Mutating a nanobody against a helix-turn-helix protein

The target is a sigma factor-like helix-turn-helix DNA-binding protein from Morganellaceae.

Target sequence: MTDHDRICIGALAQLFPELSPAEQQVVILNAVMNMSTKGIAKYRGVEVTSIETVFLRARKKLNCQTINELRGVVNLRIMARQFLPSEKALLSLEL

Starting nanobody, numbered sequentially rather than by an antibody scheme: EVQLVESGGGVVQPGGSLRLSCVASRIRLGLSLMAWYRQTPGNQRDWLATIDFLDNKSYADSVKGRFTVSRDNAKNTVYLQMNSLRPEDTALYYCRDNFRDYWGQGTLVTVSS

Folding the sequences together gives this model.
Amino acid sequence: MTDHDRICIGALAQLFPELSPAEQQVVILNAVMNMSTKGIAKYRGVEVTSIETVFLRARKKLNCQTINELRGVVNLRIMARQFLPSEKALLSLEL
Amino acid sequence: EVQLVESGGGVVQPGGSLRLSCVASRIRLGLSLMAWYRQTPGNQRDWLATIDFLDNKSYADSVKGRFTVSRDNAKNTVYLQMNSLRPEDTALYYCRDNFRDYWGQGTLVTVSS
């Protein structure tokens, strides 16, 4: 993971208060960077089972039955935040 | 000015219940990611509960089964129902809009005999 990737993931941390920093990194790498479980394990220098355990914990914390649902939650939160108007634009819309 | 205002804190005996409210001005909470946190003196704010814009709810292990988060979009309000309160639940409770990074001022909950 590059320093740029670490900075981007840090900026998204507030979107996932349910998750530990390690869990946040793994789910963002998978859902946003499209890295496979094996790819993340290789990147982190750990066993695949370690990444699978992190996914299991993240799924439980976010009430997801599958990794596909988890990816959906992650991407939807990121997209929904980006489509929220600015404070000023929001006031205009609420007329 | 955007404000989140918590209310409903107070003094309650162990085993009691309180309902906290978080009302927003100048923003709509219905499309946002809302969360409750608490803080004791000398410690970081601890995450307690999250409700997303689809009403999916998540809880910290320390409060699961005792606390319930909910939202009333018509009143632009998020709630935290706190049951079976314990002395260790004594803290300053905050709501946060995690998409916009706004915090309320906090409401104090004291659980004591």

All structures here are computed rather than measured, so read every effect on binding as a prediction.

What happens when the nanobody takes Ile27Met and Leu33Trp, both in CDR1? Ile27 only grazes the target's Leu90, while Leu33 rests against its Leu15 and Arg77. Predicted affinity falls sharply, and no reliable binding pose emerges. Tryptophan may be too bulky for the space leucine fills, though the two mutations cannot be judged separately.

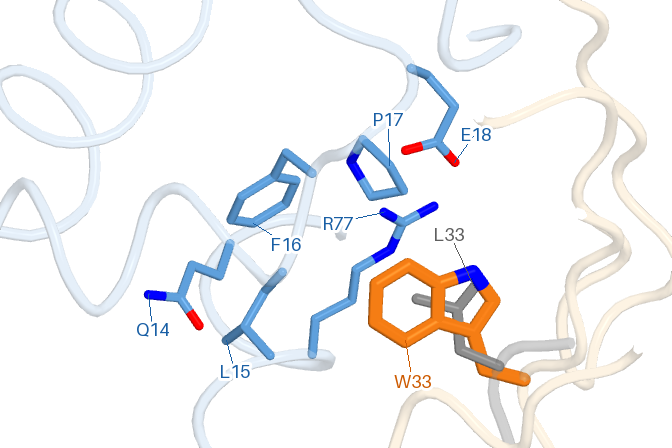
Leu33Trp near target residues including Leu15, Pro17 and Arg77, with the old side chain gray, the new one orange and the target's residues blue. Here and below, any dashes link polar atoms that lie close in one sampled model; some don't hold up in repeat predictions, and the text doesn't count them.

How does the starting sequence respond to Arg28Tyr in CDR1 and Asp101Tyr in CDR3? Arg28 has no lasting partner, and Asp101 lies against the target's Gln14. This design underperforms in silico. Tyr28 reaches the target's Leu90 and Leu95, while Tyr101 meets Gln14 and Arg81 and hydrogen-bonds to the Ala11 backbone. However, the binder loses hydrogen bonds from Ser58 to Asn63 and from its Asn98 backbone to Gln14, which may outweigh the gains.

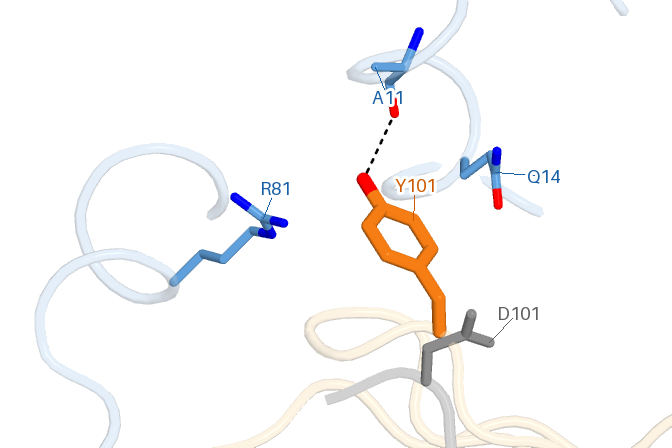
Asp101Tyr with the target's Ala11, Gln14 and Arg81.

What about Leu33Val with Asn98His? Leu33 contacts the target's Leu15 and Arg77, and Asn98, in CDR3, hydrogen-bonds with its Gln14. Predicted affinity holds about level, so the parent sequence stays. Val33 trades Leu15 for Pro17, and His98 also touches Pro17 while still bonding to the Gln14 backbone. A new salt bridge from the binder's Asp52 to Arg77 may offset the loss of Ser58's bond to Asn63.

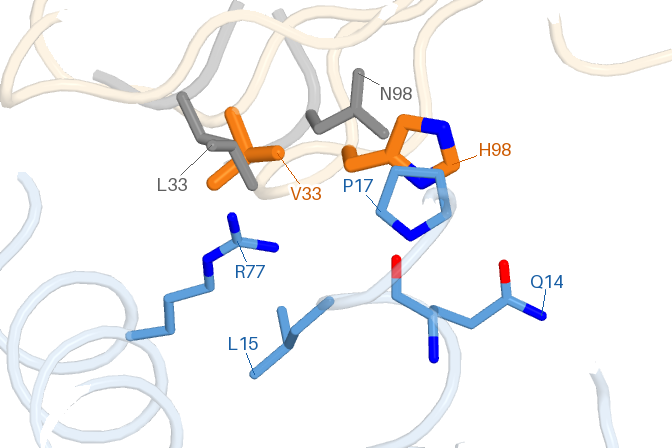
Leu33Val and Asn98His with the target's Gln14, Leu15, Pro17 and Arg77.

Suppose Phe53Met and Phe99Asn are made together: what follows? Phe53, in CDR2, covers the target's Leu76 and Ala80. Phe99, in CDR3, nestles among its Leu15, Arg77, Ala80, Arg81 and Leu84, with a backbone hydrogen bond to Arg81. The pair is expected to hurt. Met53 keeps the old contacts and adds Arg77, but Asn99 retains only Leu84. A small polar side chain probably cannot fill this largely helical pocket.

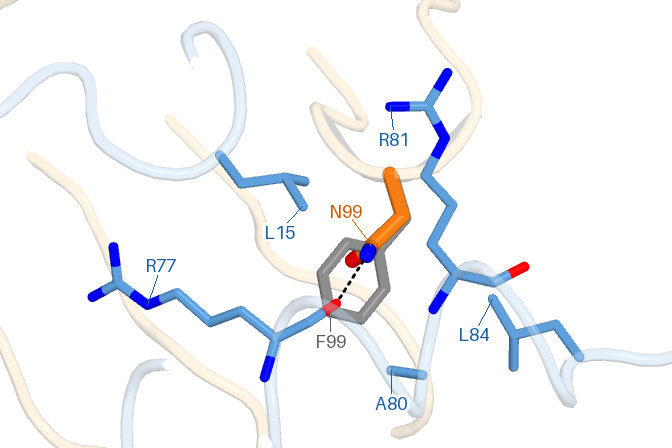
Phe99Asn with the target's Leu15, Arg77, Ala80, Arg81 and Leu84.

How do Leu33Trp and Phe99Met fare? The original residues both touch the target's Leu15 and Arg77, with Phe99 extending to Ala80, Arg81 and Leu84. The design underperforms badly in silico and has no dependable pose. Trp33 is a suspect, since it also appeared in the first design, so little can be concluded about methionine.

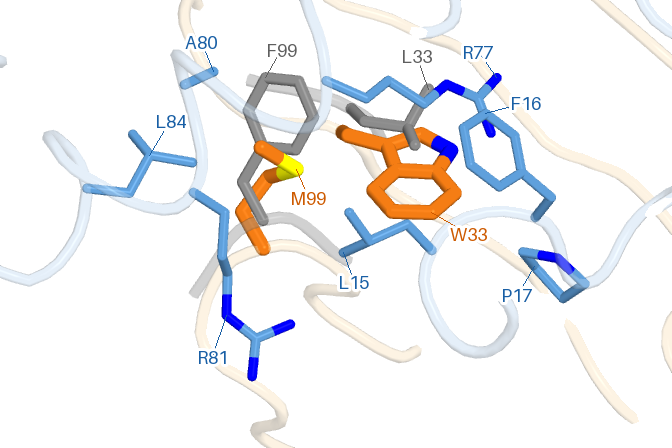
Phe99Met and Leu33Trp near target residues including Leu15, Arg77 and Arg81.

What do the neighboring mutations Asn98Leu and Phe99Tyr do? Asn98 bonds with the target's Gln14, and Phe99 occupies the pocket between Leu15 and Leu84. Predicted affinity rises, and this design becomes the parent sequence. Leu98 gives up the Gln14 bonds for a nonpolar contact with Pro17. Tyr99 keeps a ring in the pocket and adds a hydrogen bond to the Arg77 backbone, presumably through its hydroxyl. Either mutation could account for the gain.

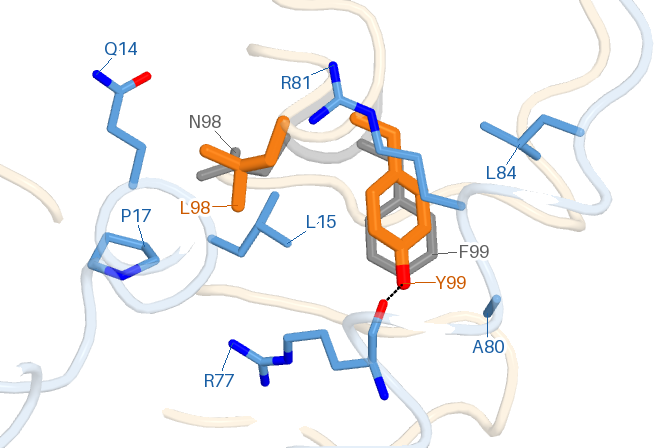
Phe99Tyr and Asn98Leu with target residues including Gln14, Pro17 and Arg77.

What if this parent sequence receives Arg28Ser and Tyr99Phe? Arg28 brushes the target's Leu90, while Tyr99 fills the pocket and bonds to Arg77 and Arg81. Here predicted affinity falls. Ser28 still brushes Leu90, but Phe99 makes neither hydrogen bond, and the binder's Leu33 loses Leu15. This suggests that the tyrosine hydroxyl matters, although Ser28 may contribute.

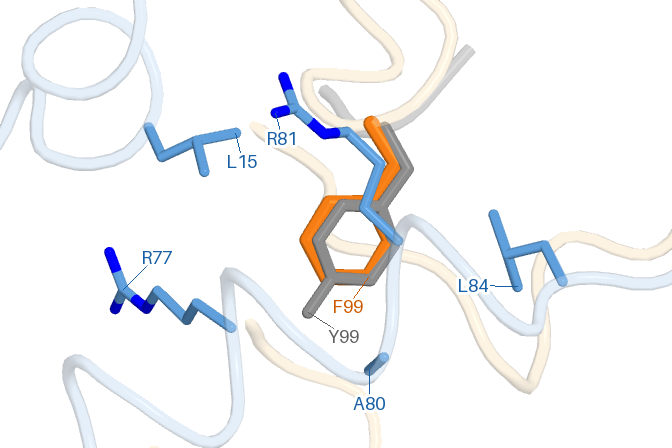
Tyr99Phe with the target's Leu15, Arg77, Ala80, Arg81 and Leu84.

Where does pairing Leu33Trp with Arg100Leu lead? Leu33 sits by the target's Leu15 and Arg77, and Arg100, in CDR3, leans on its Leu84. The combination is expected to hurt severely, with no trustworthy pose. Trp33 has now had this result alongside different partner mutations, which strengthens the case for crowding and leaves the effect of Leu100 unknown.

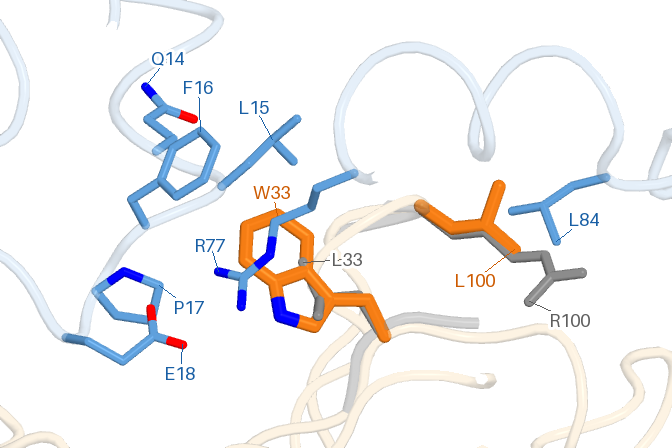
Arg100Leu and Leu33Trp overlaid on the parent's pose, near target residues including Leu15, Arg77 and Leu84.

What does Leu98Tyr do alone? Leu98 lies against Pro17, in a loop of the target. Predicted affinity falls steeply, and the nanobody cannot be placed with confidence. Asparagine, histidine and leucine have all been accommodated here, so the longer tyrosine may simply not fit.

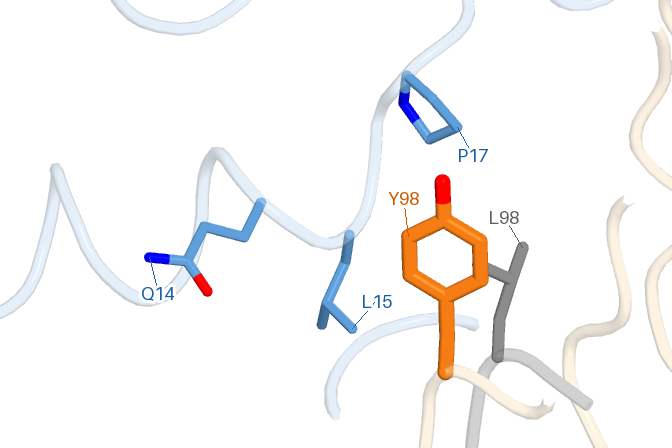
Leu98Tyr near the target's Gln14, Leu15 and Pro17.

Do Arg28Thr and Leu31Asn in CDR1 make a difference? Arg28 skims the target's Leu90, and Leu31 skims its Leu84 and Pro85. The design roughly ties with the parent sequence in silico and is not kept. Thr28 has no stable contact, Asn31 keeps the same light ones, and the binder's Ser58 loses its bond to the Lys61 backbone. Both mutated positions seem too peripheral for these changes to matter.

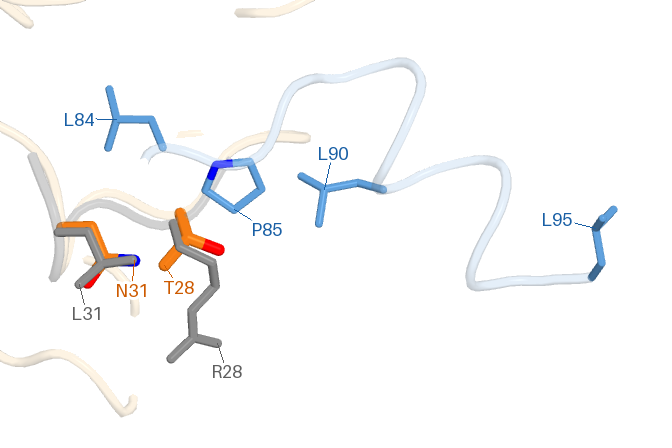
Leu31Asn and Arg28Thr near the target's Leu84, Pro85, Leu90 and Leu95.

And what of Leu33Val by itself? In the parent sequence, Leu33 still touches the target's Leu15 and Arg77. The mutation is expected neither to help nor to hurt, and leucine stays. Val33 keeps Arg77 but lets go of Leu15, so this position apparently tolerates a slightly smaller aliphatic side chain.

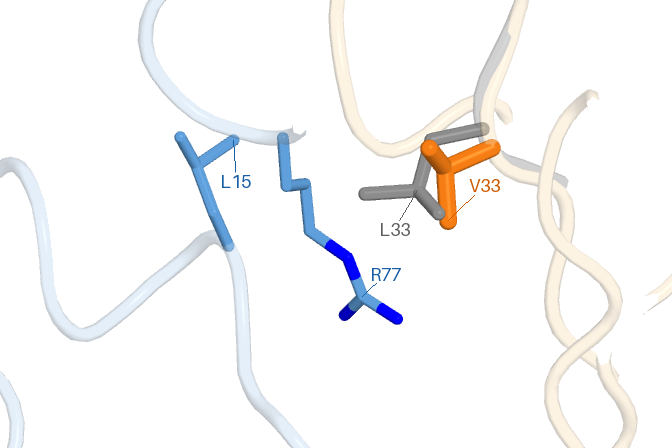
Leu33Val with the target's Leu15 and Arg77.

What comes of Gly30Arg in CDR1 together with Phe53Ala? Gly30 has no consistent contact, whereas Phe53 lies across the target's Leu76 and Ala80. This design outperforms the parent sequence in silico and replaces it. Arg30 only grazes the target's Leu84, and Ala53 only grazes Ala80, but the binder's Leu54 now meets Leu76. Removing the ring may let CDR2 settle differently, and arginine may suit the target's nearby Glu87. The contacts do not establish which mutation is responsible.

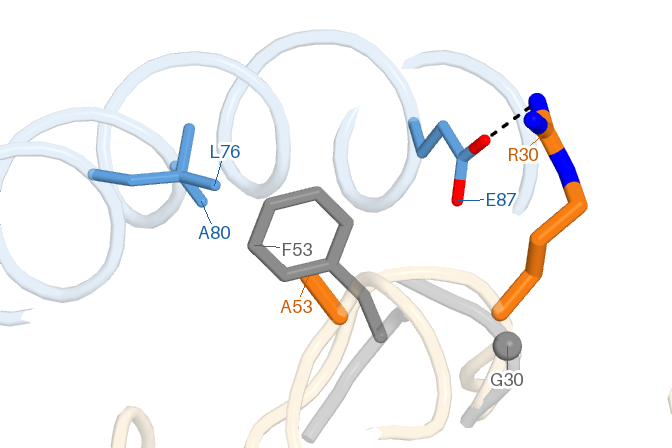
Phe53Ala and Gly30Arg near the target's Leu76, Ala80 and Glu87.

What is the effect of Ser32Ile in CDR1 with Asp52Tyr in CDR2? Ser32 makes faint contact with the target's Leu84, as does Asp52 with its Arg77. Predicted affinity falls a long way, and no convincing pose remains. Both replacements are bulkier, and one removes a negative charge beside Arg77, so crowding or lost attraction could be the cause.

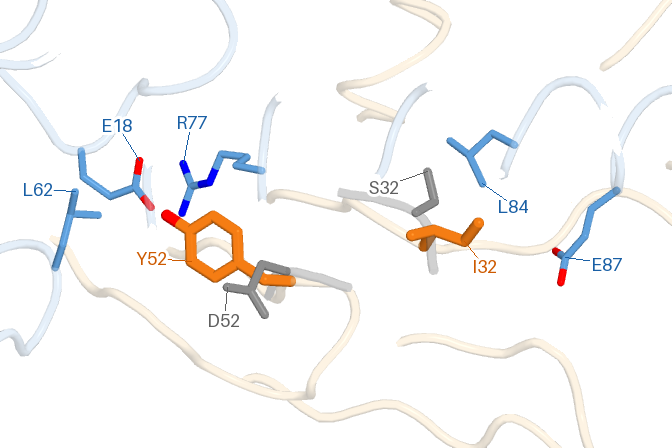
Asp52Tyr and Ser32Ile overlaid on the parent's pose, near target residues including Arg77 and Leu84.

How does Ser58Arg, in CDR2, play out? Ser58 touches the target's Glu18 and hydrogen-bonds to its Lys61 backbone. The mutation is expected to hurt. Arg58 contacts Glu18 and Lys61 and bonds to the backbones of Lys60 and Lys61. Elsewhere, though, the binder's Leu33 loses Leu15, Leu54 loses Leu76, and Lys57 loses its backbone bond to Asn63. Arginine may pull the nanobody out of position, and its charge may sit poorly beside the target's lysines.

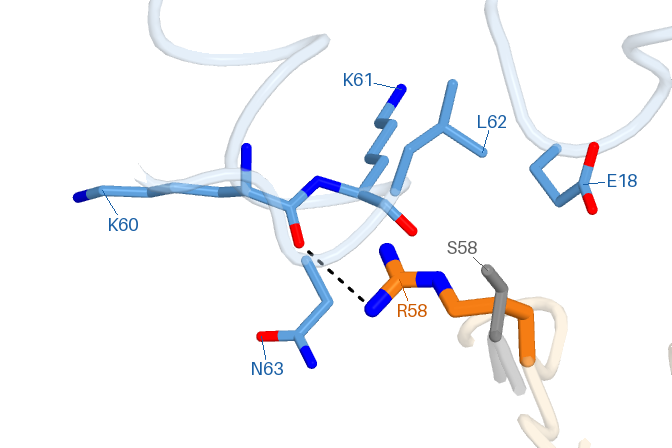
Ser58Arg with target residues including Glu18, Lys60 and Lys61.

What happens with Tyr99Gln? Tyr99 contacts the target's Leu15, Arg77, Ala80, Arg81 and Leu84, and bonds to both arginines. The design underperforms in silico. Gln99 keeps the bond to the Arg77 backbone and still touches Arg81 and Leu84, but loses Leu15, Ala80 and the bond to Arg81. New bonds from the binder's Asn56 to Leu62 and Asn63 do not compensate. The pocket seems to need the ring as well as a hydrogen-bond donor.

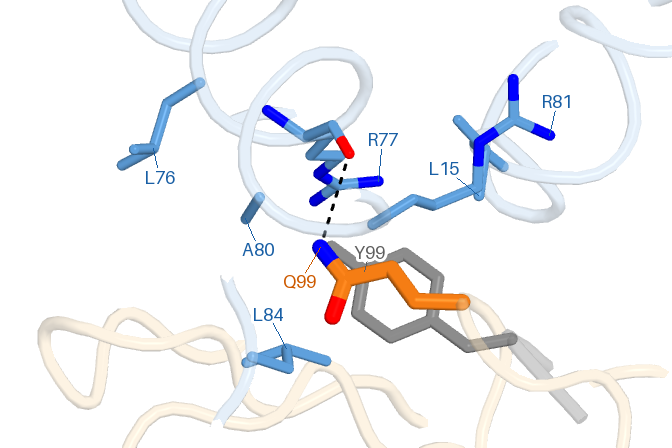
Tyr99Gln with target residues including Leu15, Arg77, Ala80 and Arg81.

What does Ser58Tyr bring? Ser58 again starts out against the target's Glu18, bonded to the Lys61 backbone. This mutation is expected to help and is kept. Tyr58 gives up that bond but lies against Glu18 and Leu62, while the binder's Thr50 gains a hydrogen bond to Glu18. Given the arginine result, the benefit probably comes from an uncharged ring meeting nonpolar surface rather than from size alone.

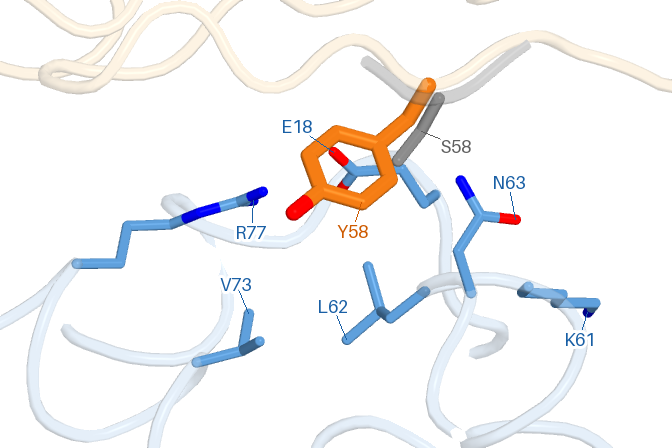
Ser58Tyr with target residues including Glu18, Lys61 and Leu62.

That design is the best overall. It carries Gly30Arg, Phe53Ala, Ser58Tyr, Asn98Leu and Phe99Tyr, has a confidently modeled interface, and far outperforms the starting nanobody in silico.

Final sequence: EVQLVESGGGVVQPGGSLRLSCVASRIRLRLSLMAWYRQTPGNQRDWLATIDALDNKYYADSVKGRFTVSRDNAKNTVYLQMNSLRPEDTALYYCRDLYRDYWGQGTLVTVSS

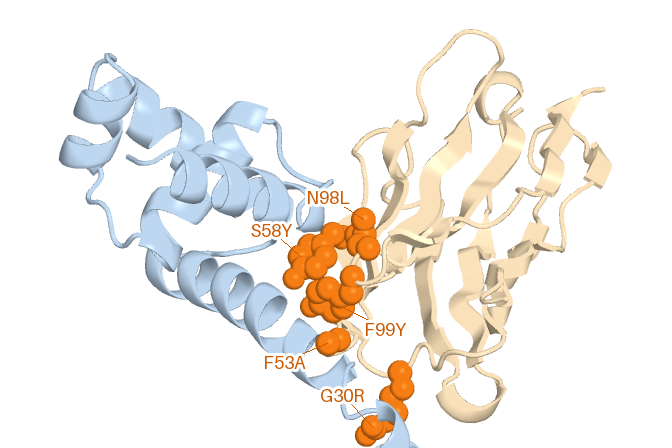
The whole final complex, with the target pale blue, the binder pale orange and side chains that differ from the start as orange spheres.

For this target, the predictions favor tyrosine at binder position 99, where its ring fills the pocket around Leu15, Ala80, Arg81 and Leu84 and it bonds to the Arg77 backbone. They also favor tyrosine at 58, against the target's Glu18 and Leu62, with the binder's Trp47 and Thr50 also engaging Glu18. Modest aliphatic side chains suit binder positions 33 and 98: leucine or valine beside the target's Arg77, and leucine beside its Pro17. Alanine at 53 and arginine at 30 are favored as a pair, with the binder's Leu54 covering Leu76. The binder's Arg100 completes the final model by touching Leu84 and forming a salt bridge with Glu87.

The predictions argue against tryptophan at 33, tyrosine at 98, arginine at 58, ringless polar residues at 99, and the combination of Ile32 with Tyr52. Extra contacts alone are a poor guide, since they can cost the binder its hold elsewhere.